A binder for this site on a Fusarium BTB domain-containing protein faces a mixed chemical problem. Aromatic rings and prolines lie among charged side chains and exposed loop backbone, and any polar group that the binder covers needs a partner to replace the water it loses. Nothing here was measured: structures and outcomes alike are computed.

Target sequence: MKPSLLVFAPKGDTDIILRKPNFRSHPEPLPEAADPDAAEEENELERPASEEFKDFTSSIQSRGDLKNLKPFYEHGQNAELCYRVSSAHLMLASPVFKAMLDGPFKESCRNQNGRFEAKAFEYSAEALLILLDIMHGHHRRVPKTMELSLLTEMAILVDYYICHEIVEMFSENWIASVIQEDEIEGSDYQANISRLFISWVFEKTELFNSVVYSILKLTARPIRTDLPLPNTILDSLEQRGQSLTQGFLDNLYELLDSFWSSDGGYAQLRLGGHEPYGPSC

The starting design is a helical minibinder of 94 residues: SLAEALLYVKKSLDKVENIYRNGQDNWDDAQDLKEEVDDILEDLKKLKDSAEASGSMTEEDKKEEKEYEKRLKELRKKIEELIKKYEKEEAEKQ

Predicted complex (target, then binder):
């Protein structure tokens, strides 16, 4: 089966092959049969049209076309998208791409067509398109605001590829569009887990602290998420959720300092003998 | 550079640790994850051999390489225990 091709550079020398696009956001397997008449219609739809089940890859003209792509073709074969890109732009934007394409690994070897190949798995197809547009200077195509779900997918990519700097011009506006204080307190648990991850990836200290407080106020249960938060953060939050003792915020701030390693601003938030914020969490 | 190659290995390691944390539902998923961990261990060995041949490893690079190797081997051990658990459960059902 032939994947769809998205071109970002006319002389692109690299193909990024995304397998199982949108897998993280793909709904769970089907529930039990809902309706006998629906089952009969399902049987009619199972007639094979041909080996040409390429509806997911036949024509992609906009970001919106990517949002609804399924991670699998009919019959269970992994869906694929090809993003044709410039290795030079990737390597400037991302130390991970630089290591991949310029290191001792197989991705640094060109194929028979003279192109590098890099594999990507399960990412949002729309998020990857936006990131690659930014990397190639196609800034007019980059949305100025995002919904929480898309920004979560962007954060997954930015965290893996370590490309915080190139998205910095856009990310302040994106984060502002998903952060409102009343939304944090009124949001469901999973939405706040997403905000936690976003604030950690983009190093937004005040947002991170507000979201932690909101999550721990509501539950002592372990945080369960498929988002790639560091285990040390997850473990620290679990321990604090189980023990609401004195010094909780001080210990969390010390952990954050060790991860962010950096900013004189955090010294003003460390409370070395300082009372915790609230009466109890 | 060597630092960037170690960083790529680190991101690959972080990814497989995250996948392990999310859980494997069956023997096949555990085997797939073990293969990914073994692939990263092979990549780390290639990187170490290349860097030693060129004489380019600093003491900090050696420390990072050893840390990543330790984490990968610990993860592989946990996955192997999970594989044995599923094999034991299958044997008990028969």
């Amino acid at each position: 089966m032939k994947p769809s091709l998205l071109v970002f550079a006319p002389k692109g020398d690299t193909d990024i092959i995304l397998r199982k696009p949108n897998f993280r956001s793909h709904p769970e397997p089907l529930p039990e049969a809902a309706d006998p008449d629906a089952a009969e219609e399902e049987n009619e739809l199972e007639r094979p049209a041909s080996e040409e089940f390429k509806d997911f890859t036949s024509s992609i003209q906009s970001r919106g076309d990517l949002k609804n792509l399924k991670p699998f073709y009919e019959h269970g074969q992994n869906a694929e998208l090809c993003y044709r890109v410039s290795s030079a732009h990737l390597m400037l934007a991302s130390p991970v791409f630089k290591a991949m394409l310029d290191g001792p690994f197989k991705e640094s070897c060109r194929n028979q067509n003279g192109r590098f190949e890099a594999k990507a798995f399960e990412y949002s197809a729309e998020a990857l398109l936006i990131l690659l547009d930014i990397m190639h200077g196609h800034h007019r195509r980059v949305p100025k605001t995002m919904e929480l779900s898309l920004l979560t997918e962007m954060a997954i990519l930015v965290d893996y590829y370590i490309c915080h700097e190139i998205v910095e011009m856009f990310s302040e506006n994106w984060i502002a569009s998903v952060i409102q204080e009343d939304e944090i307190e009124g949001s469901d648990y999973q939405a706040n887990i997403s905000r936690l991850f976003i604030s950690w990836v983009f190093e937004k200290t005040e947002l991170f602290n507000s979201v932690v407080y909101s999550i721990l106020k509501l539950t002592a249960r372990p945080i369960r998420t498929d988002l790639p938060l560091p285990n040390t953060i997850l473990d620290s939050l679990e321990q604090r959720g189980q023990s609401l003792t004195q010094g909780f915020l001080d210990n969390l701030y010390e952990l954050l300092d060790s991860f962010w390693s950096s900013d004189g601003g955090y010294a003003q938030l460390r409370l070395g003998g300082h009372e915790p914020y609230g009466p109890s969490c | 550079s060597l630092a960037e190659a170690l960083l790529y290995v680190k991101k690959s390691l972080d990814k497989v640790e995250n996948i392990y944390r999310n859980g494997q539902d069956n023997w096949d998923d555990a085997q797939d994850l073990k293969e990914e961990v073994d692939d990263i261990l092979e990549d780390l060995k290639k990187l170490k051999d290349s860097a030693e041949a060129s004489g380019s490893m600093t003491e900090e690079d050696k420390k990072e390489e050893k840390e990543y190797e330790k984490r990968l081997k610990e993860l592989r051990k946990k996955i192997e225990e999970l594989i044995k658990k599923y094999e034991k459960e299958e044997a008990e059902k028969q």

At the start, binder helix 1 supplies most of the interface, running from the target's K98 and F105, past Y160, to the loop around D226. Helix 2 adds contacts with target P104 and F105. Each trial is made on the best design so far and compared with it.

## Trial 1: S50K

S50K ranks far worse than the starting design. Binder S50, in helix 2, has no steady contact with the target, yet with lysine there the complex can no longer be modelled with confidence. A long, charged side chain may be hard to accommodate here, but the contacts do not explain the result.

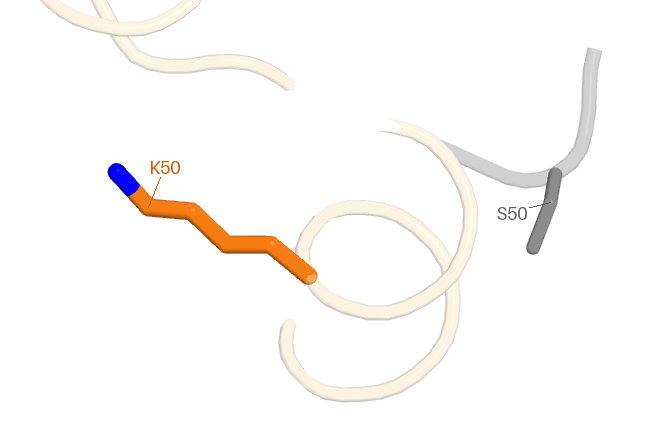
S50K laid onto the earlier pose, with the old side chain gray and the new one orange; target residues, blue in other close-ups, are too distant to be drawn. Only one of the repeated predictions is pictured each time, with dashes for its possible hydrogen bonds; the text follows the consensus of the predictions, so the two can differ.

## Trial 2: Y8L+N18A

With Y8L+N18A, predicted binding is much weaker. Binder Y8 rests against target V96, M100 and F105, while N18, further along helix 1, touches target P228 and hydrogen-bonds to the backbone of D226. Leucine offers less surface than the ring, and alanine has no side-chain hydrogen bond to give. The variant has no reliable pose, and either loss could be responsible.

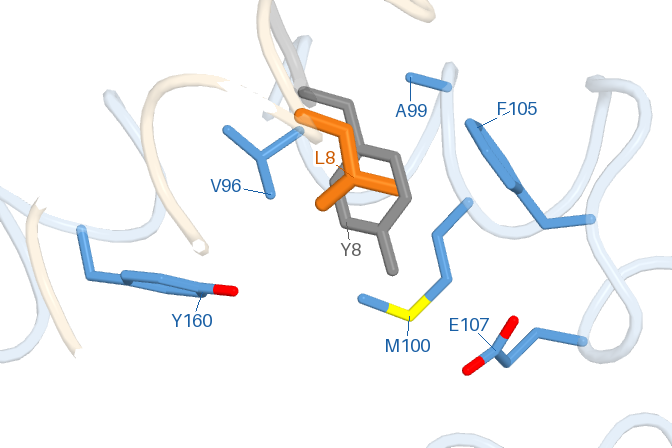
Y8L among target V96, M100, F105 and Y160.

## Trial 3: E4Q+N22I

E4Q+N22I scores far below the starting design. In helix 1, binder E4 forms a salt bridge with target K98, and N22 lies against target D226. Glutamine gives up the charge, and isoleucine puts a nonpolar group beside an acid. Either might explain why the binder's placement becomes uncertain.

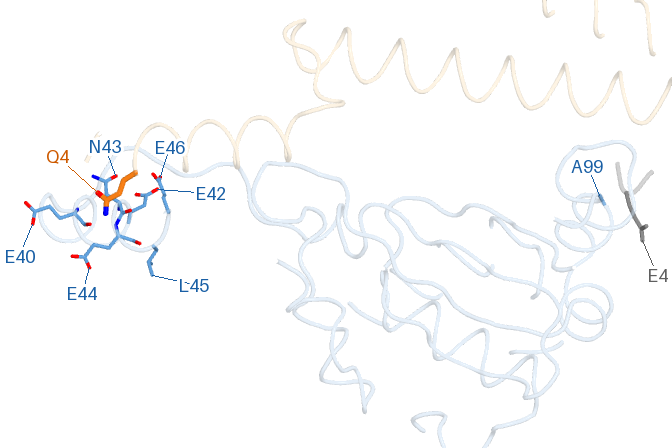
E4Q laid onto the earlier pose, near target A99, E40 and the stretch from E42 to E46.

## Trial 4: Y8E+K11A

The modelled interface deteriorates sharply with Y8E+K11A. Binder K11, in helix 1, uses its whole length: the carbon chain lies along target Y160 and I162, and the amine engages both the acid and the backbone of D159. Alanine can do little of this, while glutamate at binder position 8 brings charge to a hydrophobic patch. No dependable pose remains to tell the two effects apart.

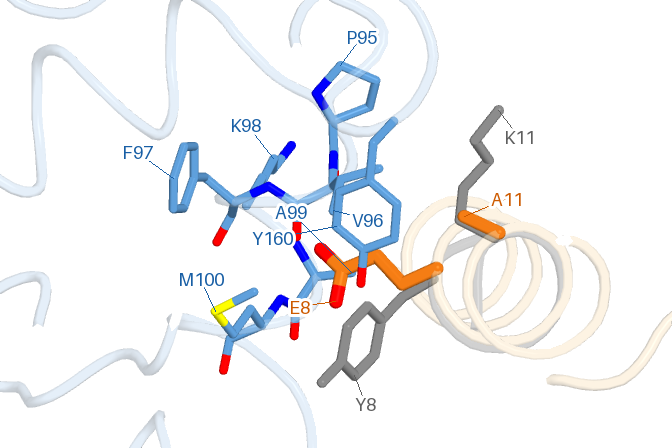
Y8E+K11A laid onto the earlier pose, with target P95 through M100 and Y160.

## Trial 5: L7Y

L7Y ranks far worse. Binder L7, in helix 1, touches target P95 and I162, whereas tyrosine keeps only I162. New contacts form with target F105 and Y160, but binder R21 loses its hydrogen bonds to the backbone of target L227 and L229. The larger ring probably changes how the helix sits, and the gains do not compensate.

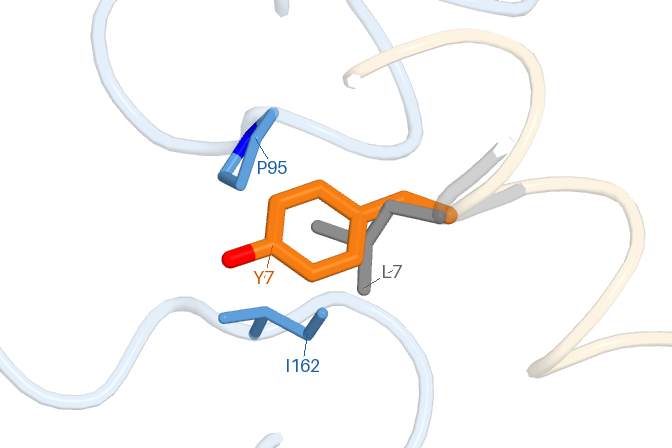
L7Y beside target P95 and I162.

## Trial 6: Y8M+K11R

Predicted binding is far weaker for Y8M+K11R, so the starting design is still the best so far. Methionine remains hydrophobic and arginine positive, yet the binder cannot be placed confidently. Shape may matter as well as chemical class, whether that of a flat ring against target F105 or of a compact amine at target D159.

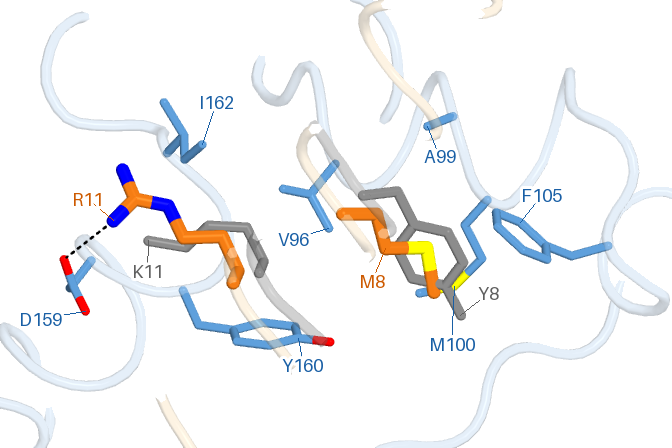
Y8M+K11R with target V96, M100, F105, D159, Y160 and I162.

## Trial 7: E4L+E81K

E4L+E81K ranks better, and both changes are carried forward. Binder L4 gives up the salt bridge but still lies against target K98 and also reaches A99. The pose shifts: binder Y8 gains a hydrogen bond to target E107, V9 meets target F105, and K15 bonds to the backbone of target F121, while binder L7 and R21 lose some contacts.

Leucine plausibly suits the alanine and the carbon stem of the lysine. Binder position 81, in helix 3, has no steady target contact before or after, but its contribution cannot be excluded.

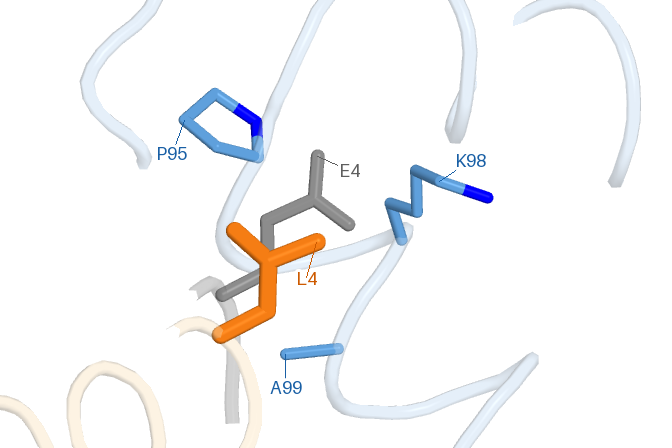
E4L beside target P95, K98 and A99.

## Trial 8: L7Y+R21E

L7Y+R21E scores far below the best design so far. Before the changes, binder L7 touches target I162, and R21, late in helix 1, hydrogen-bonds to target N231 and the L227 backbone. Afterwards there is no trustworthy pose. Glutamate cannot donate hydrogen bonds as arginine does, but L7Y alone was already costly, so this says little about R21E.

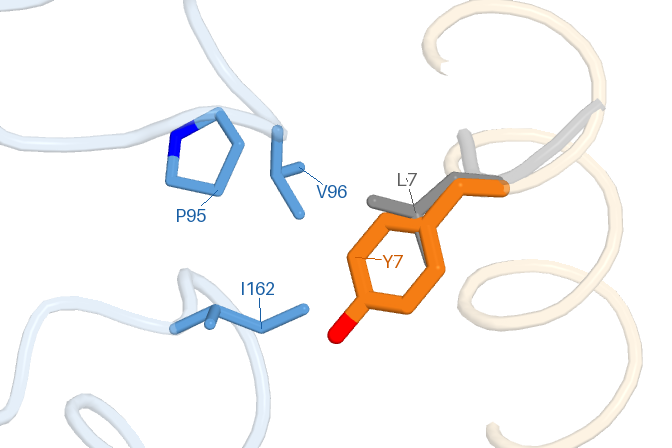
L7Y laid onto the earlier pose, with target P95, V96 and I162.

## Trial 9: N22R+L47R

With N22R+L47R, the modelled interface deteriorates severely. In the best design so far, binder N22 hydrogen-bonds to the backbone of target D226, and L47, in helix 2, covers target P104 and F105. Arginine may be too long for the first site or too polar for the second, though the variant's pose is too uncertain to say.

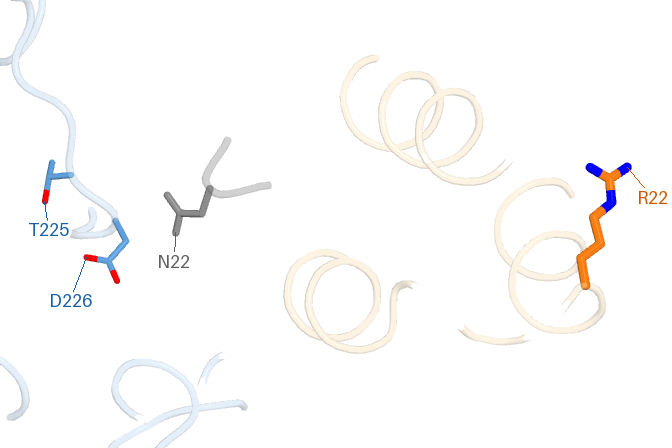
N22R laid onto the earlier pose, near target T225 and D226.

## Trial 10: K15H

K15H ranks about the same and is not kept. Binder K15, midway along helix 1, lies against target Y123 and Y160 and hydrogen-bonds to Y123 and the F121 backbone. Histidine loses those bonds but still touches both rings, which suggests that covering the aromatic surface matters more here.

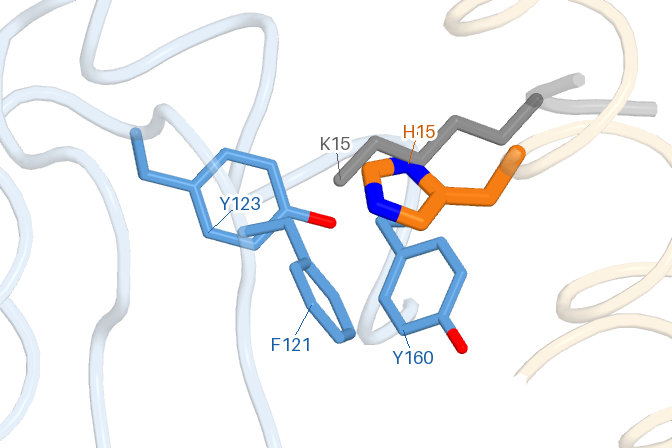
K15H with target F121, Y123 and Y160.

## Trial 11: D29K+D32Q

D29K+D32Q leaves predicted binding essentially unchanged and is not carried forward. Both aspartates, in binder helix 2, form salt bridges with target K20. In the shifted pose, binder Q32 hydrogen-bonds to that lysine, while K29 pairs with target E122 and rests on F23. Contacts elsewhere are both gained and lost. With either charge on offer nearby, one ion pair can apparently stand in for another.

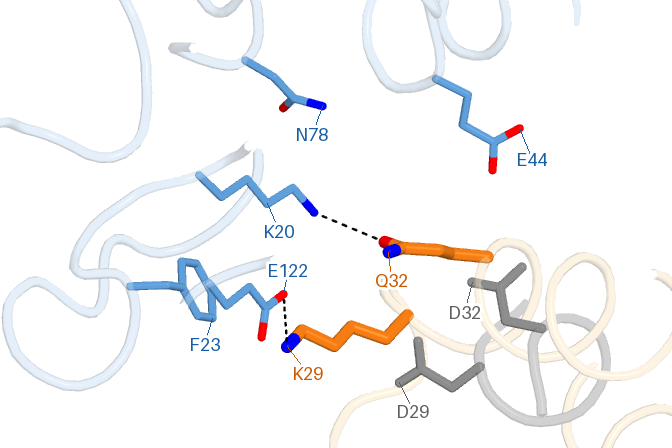
D29K+D32Q with target K20, F23, N78 and E122.

## Trial 12: Y8L+L47F

Y8L+L47F ranks far worse. Binder Y8 and L47 both touch target F105, from different helices. Leucine at position 8 also forfeits the hydrogen bond to target E107, and phenylalanine at 47 may crowd target P104. Like every earlier variant lacking Y8, this one yields no convincing pose, although Y8 was never changed alone.

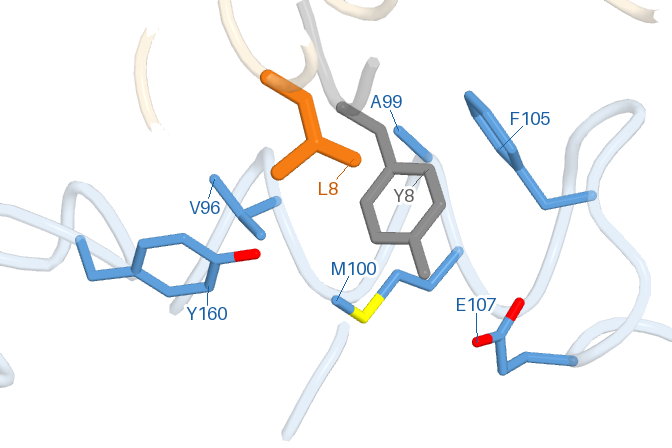
Y8L with target V96, M100, F105 and E107.

## Trial 13: L4V

L4V scores below the best design so far, so leucine stays. Valine keeps the contact with target A99 but trades K98 for P95, and binder Y8 picks up target V96. Since both side chains are nonpolar, the likely difference is leucine's longer reach or its greater ease in a helix.

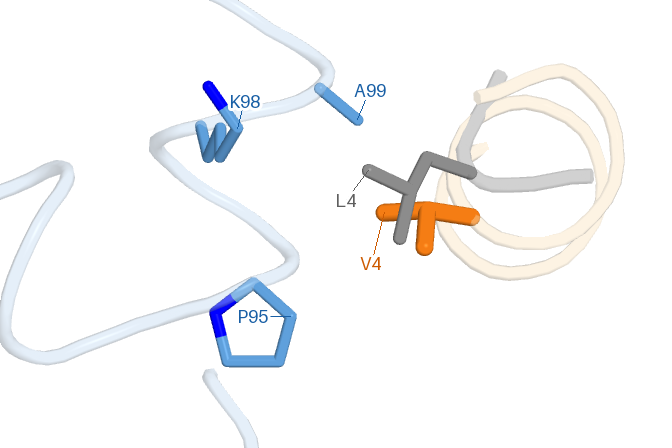
L4V beside target P95, K98 and A99.

## Trial 14: L2V+S50T

The modelled interface improves with L2V+S50T, and both changes are kept. Binder S50 by now touches target P104, and threonine holds that contact with an extra methyl group, a plausible match for the proline ring. Binder Y8 gains target V96, and binder E42 forms a salt bridge with target K106. Position 2, in helix 1, has no steady target contact either way but could act indirectly, so the credit belongs to the pair.

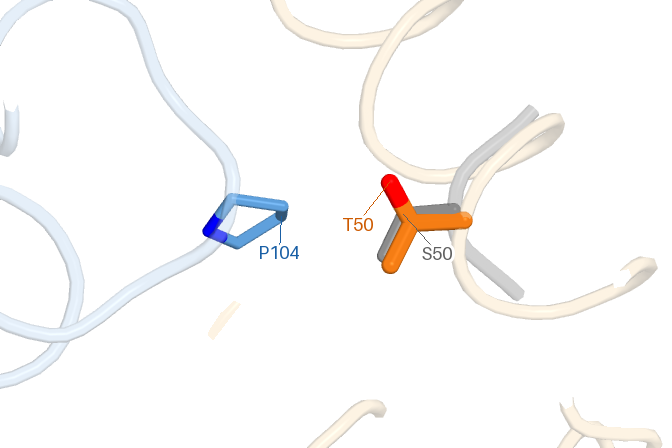
S50T beside target P104.

## Trial 15: D29S+E35H

Predicted binding is weaker with D29S+E35H. Binder D29 and E35, in helix 2, form salt bridges with target K20 and R19 respectively, and neither replacement holds a steady contact. Binder Y8, S12 and E42 lose contacts too. Unlike in trial 11, no new pairing replaces the old ones, which may account for the different outcome.

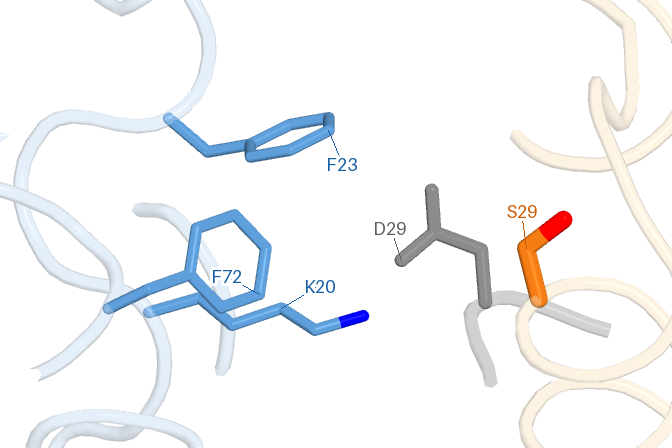
D29S with target K20, F23 and F72.

## Trial 16: N18Q

N18Q scores about level with the best design so far and is not adopted. Binder N18 bonds to the backbone of target D226 and touches P228, whereas the longer glutamine only grazes D226. Among other shifts, binder N22 gains target F23 and E122, while K11 loses its salt bridge with target D159. Gains and losses seem to cancel.

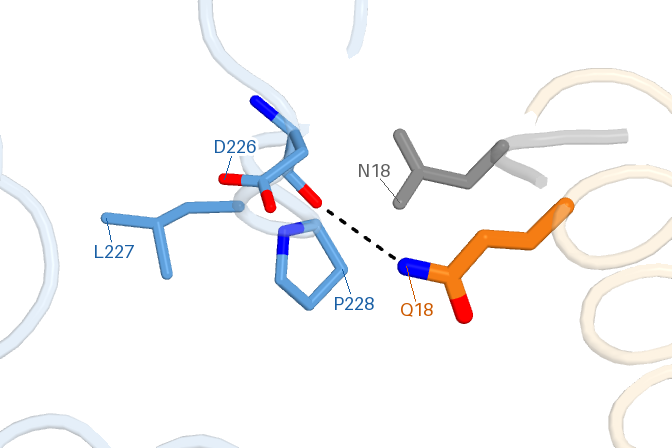
N18Q near target D226, L227 and P228.

## Trial 17: D43N

D43N ranks better and is kept. Binder D43, in helix 2, rests on target F105 but holds its negative charge close to target E107. Asparagine has nearly the same shape, keeps the ring contact, and hydrogen-bonds to target E107 and the K106 backbone. Binder Y8 and K46 also gain contacts with this region. The likely explanation is that a neutral amide turns a repulsion into a hydrogen bond.

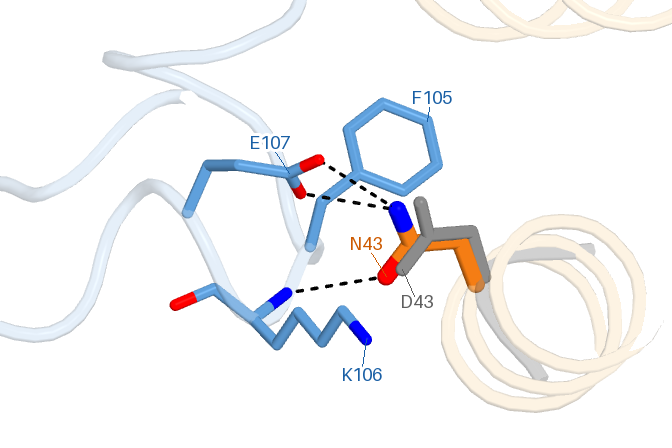
D43N with target F105, K106 and E107.

## The final design

The best design overall carries L2V+E4L+D43N+S50T+E81K. It ranks far better than the start, and its interface is predicted with confidence.

Final sequence: SVALALLYVKKSLDKVENIYRNGQDNWDDAQDLKEEVDDILENLKKLKDTAEASGSMTEEDKKEEKEYEKRLKELRKKIEKLIKKYEKEEAEKQ

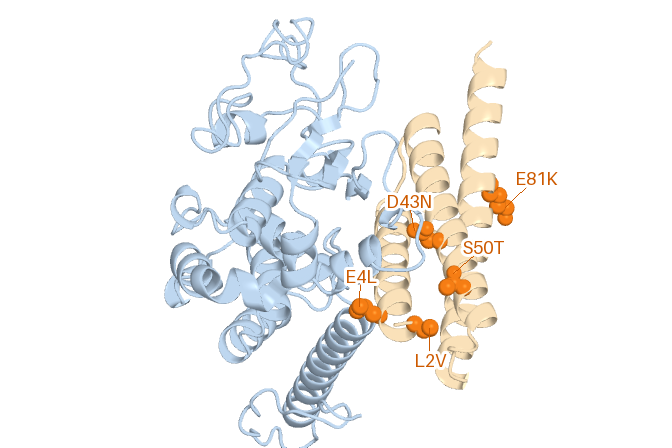
The final complex, with the target pale blue, the binder pale orange and the side chains that differ from the start as orange spheres.

## What this target wants from a binder

The predictions favor two helices that meet around target F105. On binder helix 1, they favor leucine at 4 against target K98 and A99, leucine rather than tyrosine at 7, tyrosine at 8 to span the hydrophobic patch and reach target E107, and lysine at 11 for target D159. The case for the last two rests on contacts and paired changes. Binder position 15 tolerates histidine as well as lysine, and 18 accepts either amide.

On helix 2, the predictions favor a neutral amide at 43, with leucine at 47 and a small residue such as threonine at 50 against target P104. Binder acids at 29, 32, 35, 36, 39 and 42 face the target's R19, K20, K106 and K119, though 29 and 32 can take other residues that find partners.

The predictions argue against an acid beside target E107, lysine at binder position 50, and giving up salt bridges with nothing in their place. Variants that replace binder Y8 or K11, or enlarge L47, are also best avoided, since all those tried rank far worse.